# Fitting a nanobody to a helix and a strand edge

An exposed helix beside the edge of a β-strand poses two chemical problems. Side chains must cover the helix's greasy patches without stranding its polar groups, while the strand offers backbone hydrogen bonds that demand precise alignment. Here the site belongs to a nuclear transport factor 2 family protein from Microbispora rosea, and the binder is a nanobody. Nothing was tested at the bench, so every structure and every effect on binding is a model's prediction.

Target sequence: MTTDNGSTDNGSIVRQALAALIATGDVDALASSLSDDFVHHRPDGTRTKADWLADVRAALVPLAGMQVEIRHLLADGDHVMMHSRRRLPGAGPEIAVVDIWRLDDGLIAEAWEIIEPVAEATGHLTWWEPAREGGLG

Starting nanobody: QVQLQESGGGLVQPGGSLRLSCAASGSISSYILMGWYRQAPGKQRELVAAIFSNGRTIYADSVKGRFTISRDNAKNTVYLQMNSLKPEDTAVYYCTAIAYTRLGLYWGQGTQVTVSS

Predicted starting complex, target first:
């Protein structure tokens, strides 16, 4: 008897798409894992598939050597959530990231990403206070 | 700690064959992907072949039809069978892996392959 493997297989689809990008640097192969109407959301806006892929392509060199520690990867229904800690080599910046992916028929159709820079995190505890200007500004 | 140990490199004539092996620490099932890169003198490292935990494979165009990647879970080992070798295949070959817990490549020490008459 067959059960619905969609949610369980979805975690593997996301893992393999990310691993393939790391191993090959092939953004066109990543594009084939995304639906035609893919959109990528951040708190400050939404990017089309083409615009998001252009951002990924532009980031390959500056993010070379980035370490990504997966703290959690959970799949439920058509959604996959990845909670990770990411660092650039040396004394580079560190971020905490949550990525949420929605899959449709084995393709990644929609994504949400929240990034929390570790150096800024304490200041964000008081999100209700007016933003501070840098320096003498 | 991920440790990758390559073996099987050496000198071979054009048209010959070699089989590279990579033994991984821990269970081979701990890795999303294992594979091989190579670096020829004066060139950048390039992907040669990779195999995913579900058996899916990727090959560089320059080696398709000549090289075969495989895995043996019982021996915690990944193999690269290299047939019809050419002088341009001369390089140091590195075993690589991506773990389920860390998205990034781990590297072996490398093994030299030289194709020359």
């Amino acid at each position: 008897m067959t059960t619905d493997n969609g949610s369980t297989d979805n975690g593997s689809i996301v893992r393999q798409a990310l691993a393939a990008l790391i191993a090959t640097g092939d953004v066109d192969a990543l594009a084939s894992s995304l639906s035609d109407d893919f959109v990528h959301h951040r708190p400050d806006g939404t990017r089309t598939k083409a615009d998001w892929l252009a951002d990924v392509r532009a980031a390959l060199v500056p993010l070379a050597g980035m370490q990504v520690e997966i703290r959690h990867l959970l799949a439920d229904g058509d959604h996959v959530m990845m909670h990770s800690r990411r660092r650039l080599p040396g004394a580079g910046p560190e971020i905490a990231v949550v990525d949420i992916w929605r899959l449709d028929d084995g393709l990644i159709a929609e994504a949400w990403e929240i990034i929390e820079p570790v150096a800024e995190a304490t200041g964000h505890l008081t999100w209700w206070e007016p933003a501070r200007e840098g320096g003498l500004g | 700690q991920v440790q990758l140990q390559e073996s099987g490199g050496g000198l071979v004539q054009p048209g010959g064959s070699l089989r590279l092996s990579c033994a991984a620490s821990g269970s081979i099932s701990s890795y999303i992907l294992m594979g091989w890169y190579r670096q020829a003198p004066g060139k950048q490292r390039e992907l040669v072949a990779a195999i995913f935990s579900n058996g899916r494979t990727i090959y560089a165009d320059s080696v398709k039809g000549r090289f075969t990647i495989s895995r043996d879970n019982a021996k915690n080992t990944v193999y690269l069978q290299m047939n019809s070798l050419k002088p341009e295949d001369t390089a140091v070959y590195y075993c690589t892996a991506i773990a389920y817990t860390r998205l990034g490549l781990y590297w072996g020490q490398g093994t030299q392959v030289t194709v020359s008459s």

Numbering runs sequentially along each chain and follows no antibody scheme. Every replacement is in the nanobody, and each mutant is built on and compared with the best design so far, called the baseline.

## F52L+T101N

In CDR2, F52 rests on the target's Q16 and A20. In CDR3, T101 forms a backbone-to-backbone hydrogen bond with the target's I70. What is the expected binding outcome of F52L+T101N? Probably improved binding, so this becomes the baseline.

N101 keeps the backbone bond. L52 loses target A20, but the binder's S53 gains a hydrogen bond to target Q16, and its I32 reaches target R15 and Q16. The smaller leucine may let neighbours settle closer, though neither replacement is tested alone.

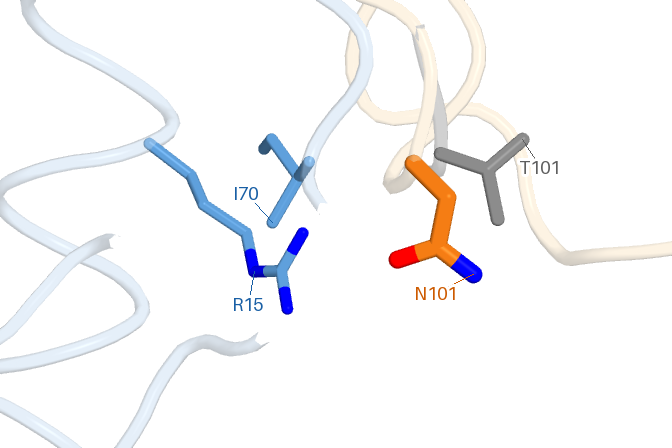
T101N near target R15 and I70, with the old side chain in gray, the new one in orange and target residues in blue. Throughout, dashed lines are the polar contacts of just the one model drawn; the discussion ignores those that don't recur across predictions.

## S53H+L105K

S53 has its new bond to target Q16, while L105 in CDR3 grazes target I22. Should S53H+L105K go into the affinity-maturation round? No; it is predicted to undermine binding severely.

K105 bonds to the backbone of target I22, but H53 hardly reaches Q16. The lost serine bond, or a charge beside a greasy patch, may outweigh that gain.

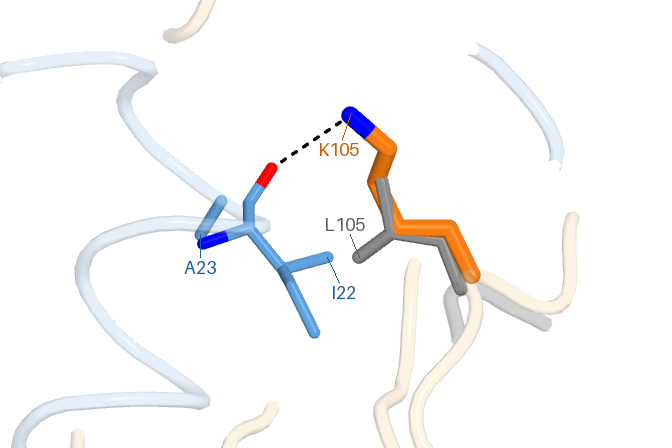
L105K beside target I22 and A23.

## I32V+Y100N

I32 in CDR1 lies against target R15, Q16 and A19. Y100 in CDR3 leans on R15 and bonds to it through the backbone. How does predicted affinity change with I32V+Y100N? It rises, and both replacements join the baseline.

The smaller residues keep the same partners, so the contacts do not explain the gain, although they suggest that the aromatic ring is dispensable.

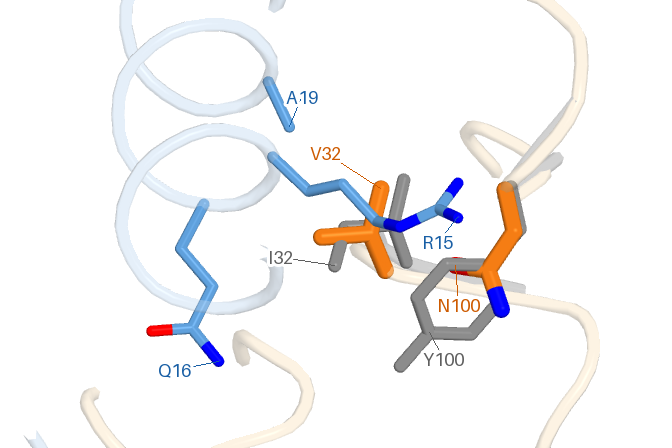
I32V and Y100N with target R15, Q16 and A19.

## I98V+L105R

I98 in CDR3 covers target A19 and I22, and L105 now sits on target A23. What would you expect I98V+L105R to do to binding strength? Probably weaken it greatly.

The model finds no reliable placement for this mutant, so there are no new contacts to read. Reducing the hydrophobic cover while adding a charge may suit this nonpolar stretch poorly.

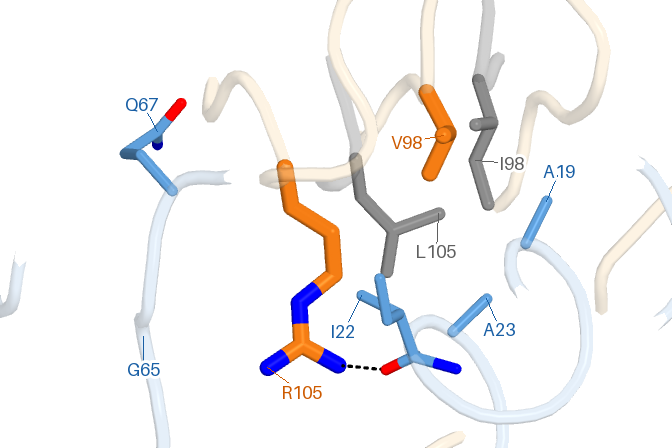
I98V and L105R with target A19, I22, A23 and Q67.

## A99T+R102V+G104R

Within CDR3, A99 has no lasting target contact, R102 brushes target V68 and E69, and G104 skims target I22. What binding outcome is expected of A99T+R102V+G104R? Probably an improvement, and all three are carried forward.

T99 still has no steady partner, while V102 and R104 both lie against target Q67. Better coverage of the strand is a plausible cause, but the credit cannot be divided.

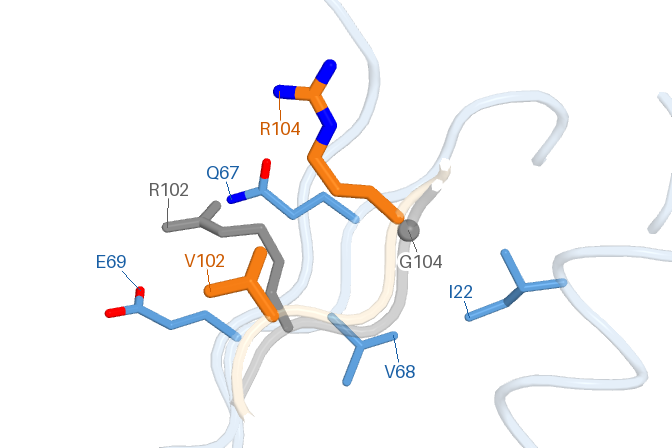
R102V and G104R near target I22, Q67, V68 and E69.

## V102T+L103I

V102 touches target Q67. Its neighbour L103 nestles among target L18, I22, V68 and I70, between helix and strand, and pairs its backbone with V68. Does V102T+L103I belong in affinity maturation? No; modelled binding suffers badly.

All of these contacts survive, leaving the loss unexplained. Isoleucine branches nearer the backbone than leucine and may fit less well, or threonine's hydroxyl may be costly.

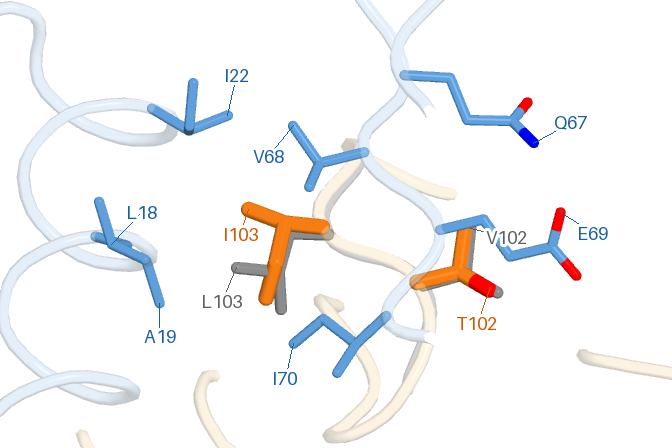
V102T and L103I with target L18, I22, Q67, V68 and I70.

## S53N+I98V+N100L

S53 bonds to target Q16, I98 covers target A19 and I22, and N100 engages target R15. What happens to predicted affinity with S53N+I98V+N100L? It falls.

N53 and L100 preserve the old interactions, but V98 loses target I22, as does the binder's unchanged L103. Removing one methyl group may loosen this hydrophobic cluster.

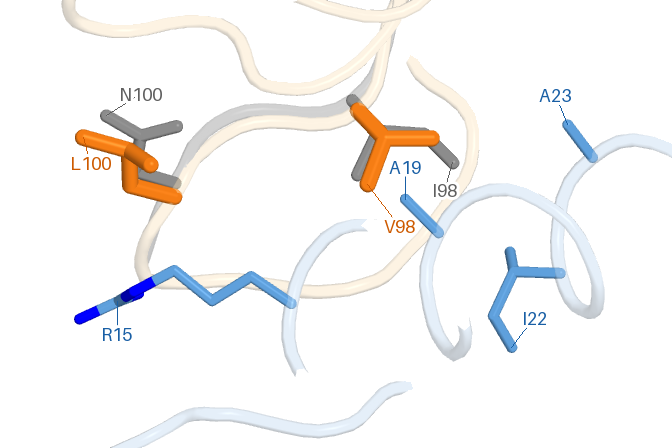
I98V and N100L with target R15, A19, I22 and A23.

## N101T+V102R

N101 pairs its backbone with target I70, and V102 rests on target Q67. What, if anything, should restoring the starting residues with N101T+V102R do to binding? The prediction is that it weakens.

T101 retains the backbone bond, and R102 shifts to a salt bridge with target E69. An exposed ion pair competes with water and may be worth less than valine's contact with Q67.

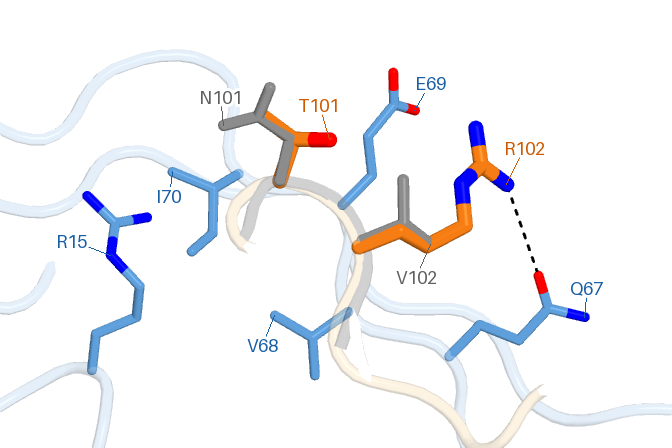
N101T and V102R along target Q67, V68, E69 and I70.

## S53V+L103V

S53 offers a hydroxyl to target Q16, and L103 fills the hollow between helix and strand. What is the expected outcome of S53V+L103V? Probably much diminished binding.

V53 touches Q16 but has no hydroxyl to bond with, although the binder's N54 gains a backbone bond there. V103 keeps leucine's partners, yet its shorter side chain may fill the space less completely.

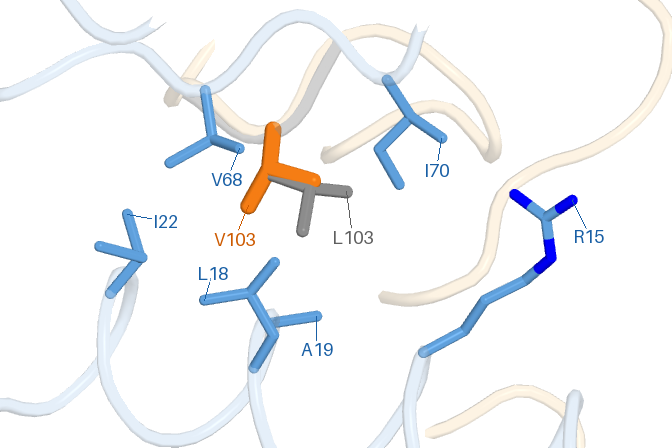
L103V among target L18, I22, V68 and I70.

## S53L+N54Y

S53 and N54, both in CDR2, hydrogen-bond to target Q16. Should S53L+N54Y advance to affinity maturation? No; it seems, in the model, to undermine binding.

L53 scarcely meets Q16, and Y54 lies on target S12 instead. The glutamine loses two polar partners, which the ring's new contact apparently cannot replace.

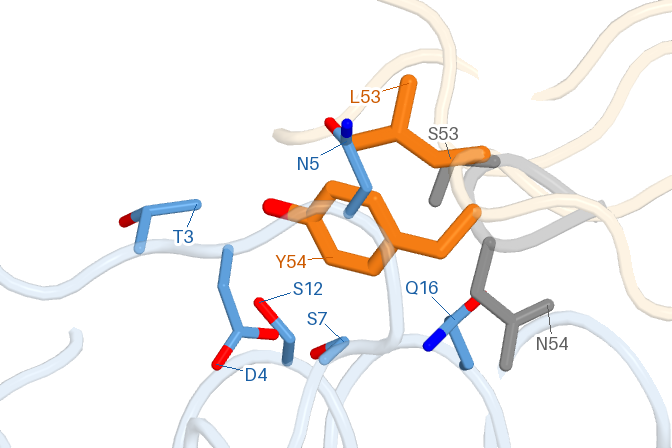
S53L and N54Y near target S12 and Q16.

## S53T+L105F

S53 bonds to target Q16, and L105 contacts target A23. How does predicted affinity respond to S53T+L105F? It falls steeply.

T53 packs against Q16, and both it and the binder's N54 now bond there through the backbone in place of their earlier bonds. F105 covers target I22 as well as A23. Extra bulk at either position may disturb the fit despite the added contact.

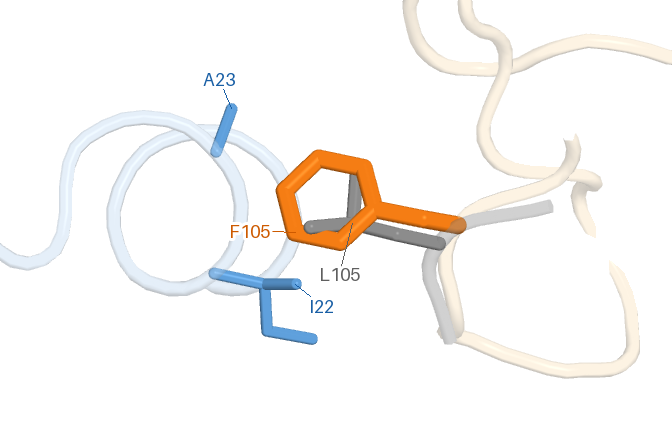
L105F against target I22 and A23.

## S53L+V102Y

S53 pairs with Q16 on the target's helix, and V102 meets Q67 on its strand. What would you expect of S53L+V102Y? Probably far weaker binding.

L53 again barely reaches Q16, while Y102 moves to target E69. The binder's N54 adds a backbone bond to Q16, which seems too little to offset changes on both sides of the site.

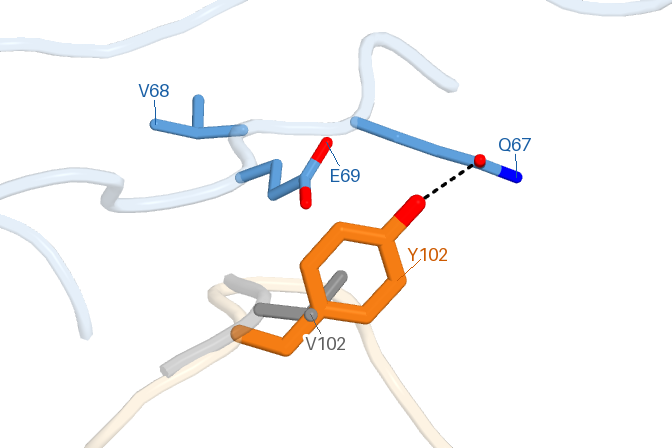
V102Y beside target Q67, V68 and E69.

## N101T+R104Q

N101 holds the backbone of target I70, and R104 lies on target Q67. What binding outcome is expected from N101T+R104Q? Probably little change, so the baseline stays.

T101 keeps the backbone bond, and Q104 both touches and hydrogen-bonds to Q67. Unless two effects cancel, position 101 is tolerant and 104 needs no charge. That points to V102R as the likelier liability in N101T+V102R.

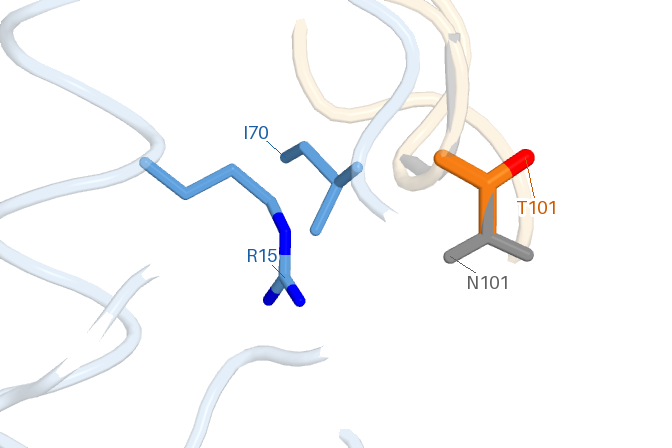
N101T near target R15 and I70.

## V32S+S53R

V32 sits against target R15, Q16 and A19, while S53 bonds to Q16. Is V32S+S53R one for affinity maturation? No; computed binding deteriorates sharply.

S32 only skims R15 and A19, and R53 only skims Q16. Losing both a nonpolar cushion and a short polar link probably loosens the hold on the helix.

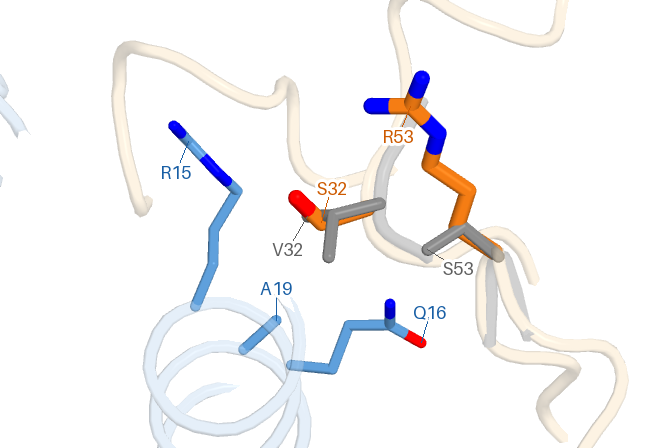
V32S and S53R with target R15, Q16 and A19.

## L33M+R56F

L33 in CDR1 spans target A19 and A23, whereas R56 in CDR2 has no steady target partner. Which way does predicted affinity move with L33M+R56F? It falls.

M33 keeps only A23, the binder's L105 loses that alanine, and F56 finds no lasting contact. Branched leucine may cover the two small alanines better than flexible methionine does.

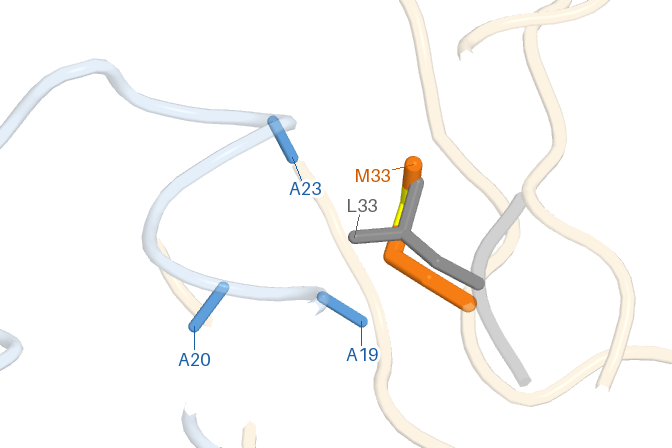
L33M over target A19, A20 and A23.

## L52N+V102H

L52 now just grazes target Q16, and V102 rests on target Q67. What might L52N+V102H do to binding strength? The model expects it to weaken greatly.

N52 gains a hydrogen bond to Q16, and H102 touches target Q67 and E69. However, the binder's L33 loses target A23 and its N54 stops packing against Q16, so the new contacts may come at their neighbours' expense.

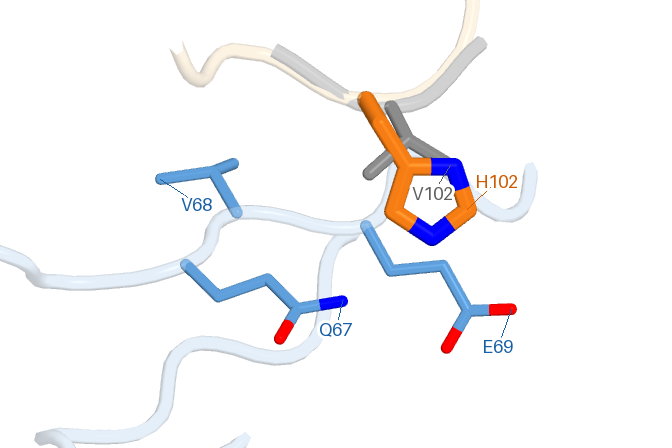
V102H beside target Q67, V68 and E69.

## V102K+L103M

V102 contacts target Q67, and L103 lodges among target L18, I22, V68 and I70. What is the expected outcome of V102K+L103M? Probably diminished binding.

M103 keeps leucine's contacts and adds target R15 and A19, while K102 leaves Q67 for E69. That shift may be costly, as may confining two flexible side chains.

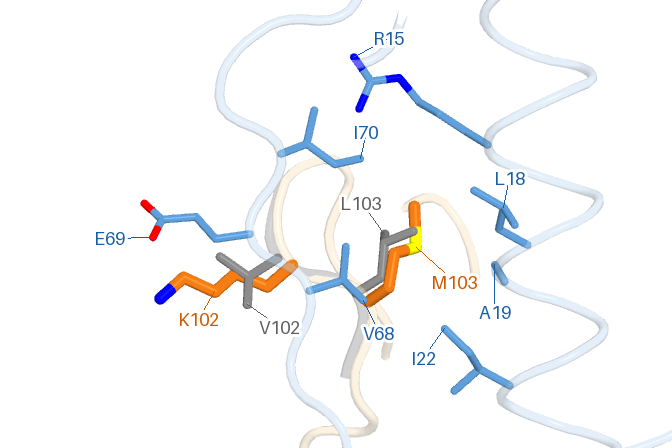
V102K and L103M with target R15, L18, A19, I22, V68, E69 and I70.

## V32A+R104K

V32 touches target R15, Q16 and A19, and R104 touches target Q67. Should V32A+R104K go forward? No; it is predicted to undermine binding.

K104 stays on Q67, but A32 retains only R15. Like serine, alanine seems too small to span this part of the helix.

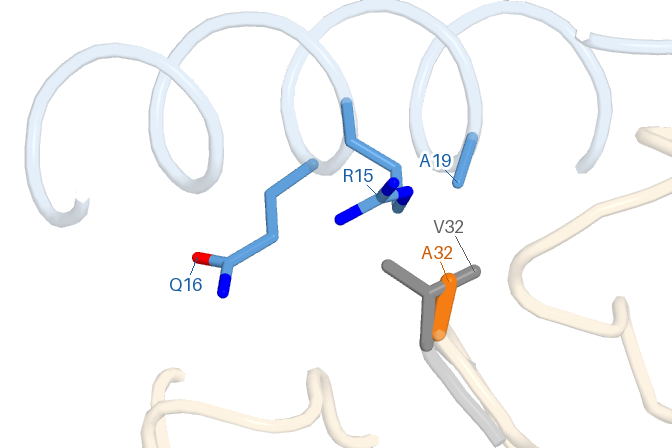
V32A near target R15, Q16 and A19.

## What this target asks of a binder

The best design carries I32V+F52L+A99T+Y100N+T101N+R102V+G104R. It is predicted to bind far better than the starting nanobody, and its interface is modelled with confidence.

Final nanobody: QVQLQESGGGLVQPGGSLRLSCAASGSISSYVLMGWYRQAPGKQRELVAAILSNGRTIYADSVKGRFTISRDNAKNTVYLQMNSLKPEDTAVYYCTAITNNVLRLYWGQGTQVTVSS

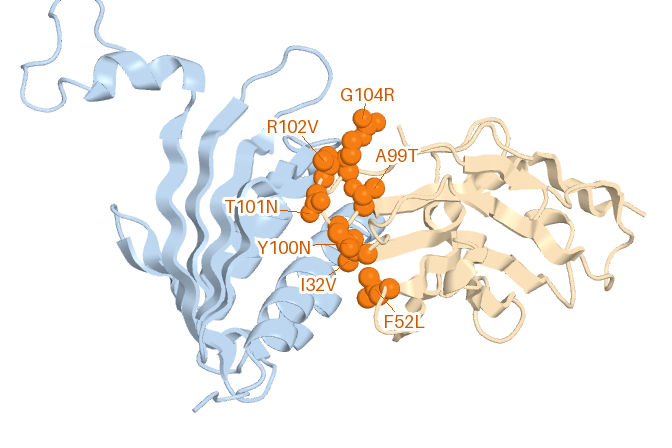
The final complex, with the target in pale blue, the binder in pale orange and side chains that differ from the start as orange spheres.

On the helix, the predictions favor aliphatic side chains of well-matched size: the binder's V32, L33, I98 and L105 cover the target's A19, I22 and A23 between them. Framework Y37 bonds to the backbone of target A23, and the binder's L47 and I58 rest on target T24, though these three are never varied. Target Q16 appears to want small polar partners, S53 and N54, and target R15 meets the binder's N100.

On the strand, binder positions 101 and 103 pair their backbones with target I70 and V68. The predictions favor leucine at 103, filling the hollow beside the helix, and compact valine at 102, with arginine or glutamine at 104 also meeting target Q67.

They argue against shrinking V32 or I98, enlarging S53, putting charge or a ring at 105, and reaching from 102 toward target E69. Because every mutant combines replacements, these preferences remain inferences, but an added hydrogen bond or salt bridge repeatedly fails to secure better predicted binding.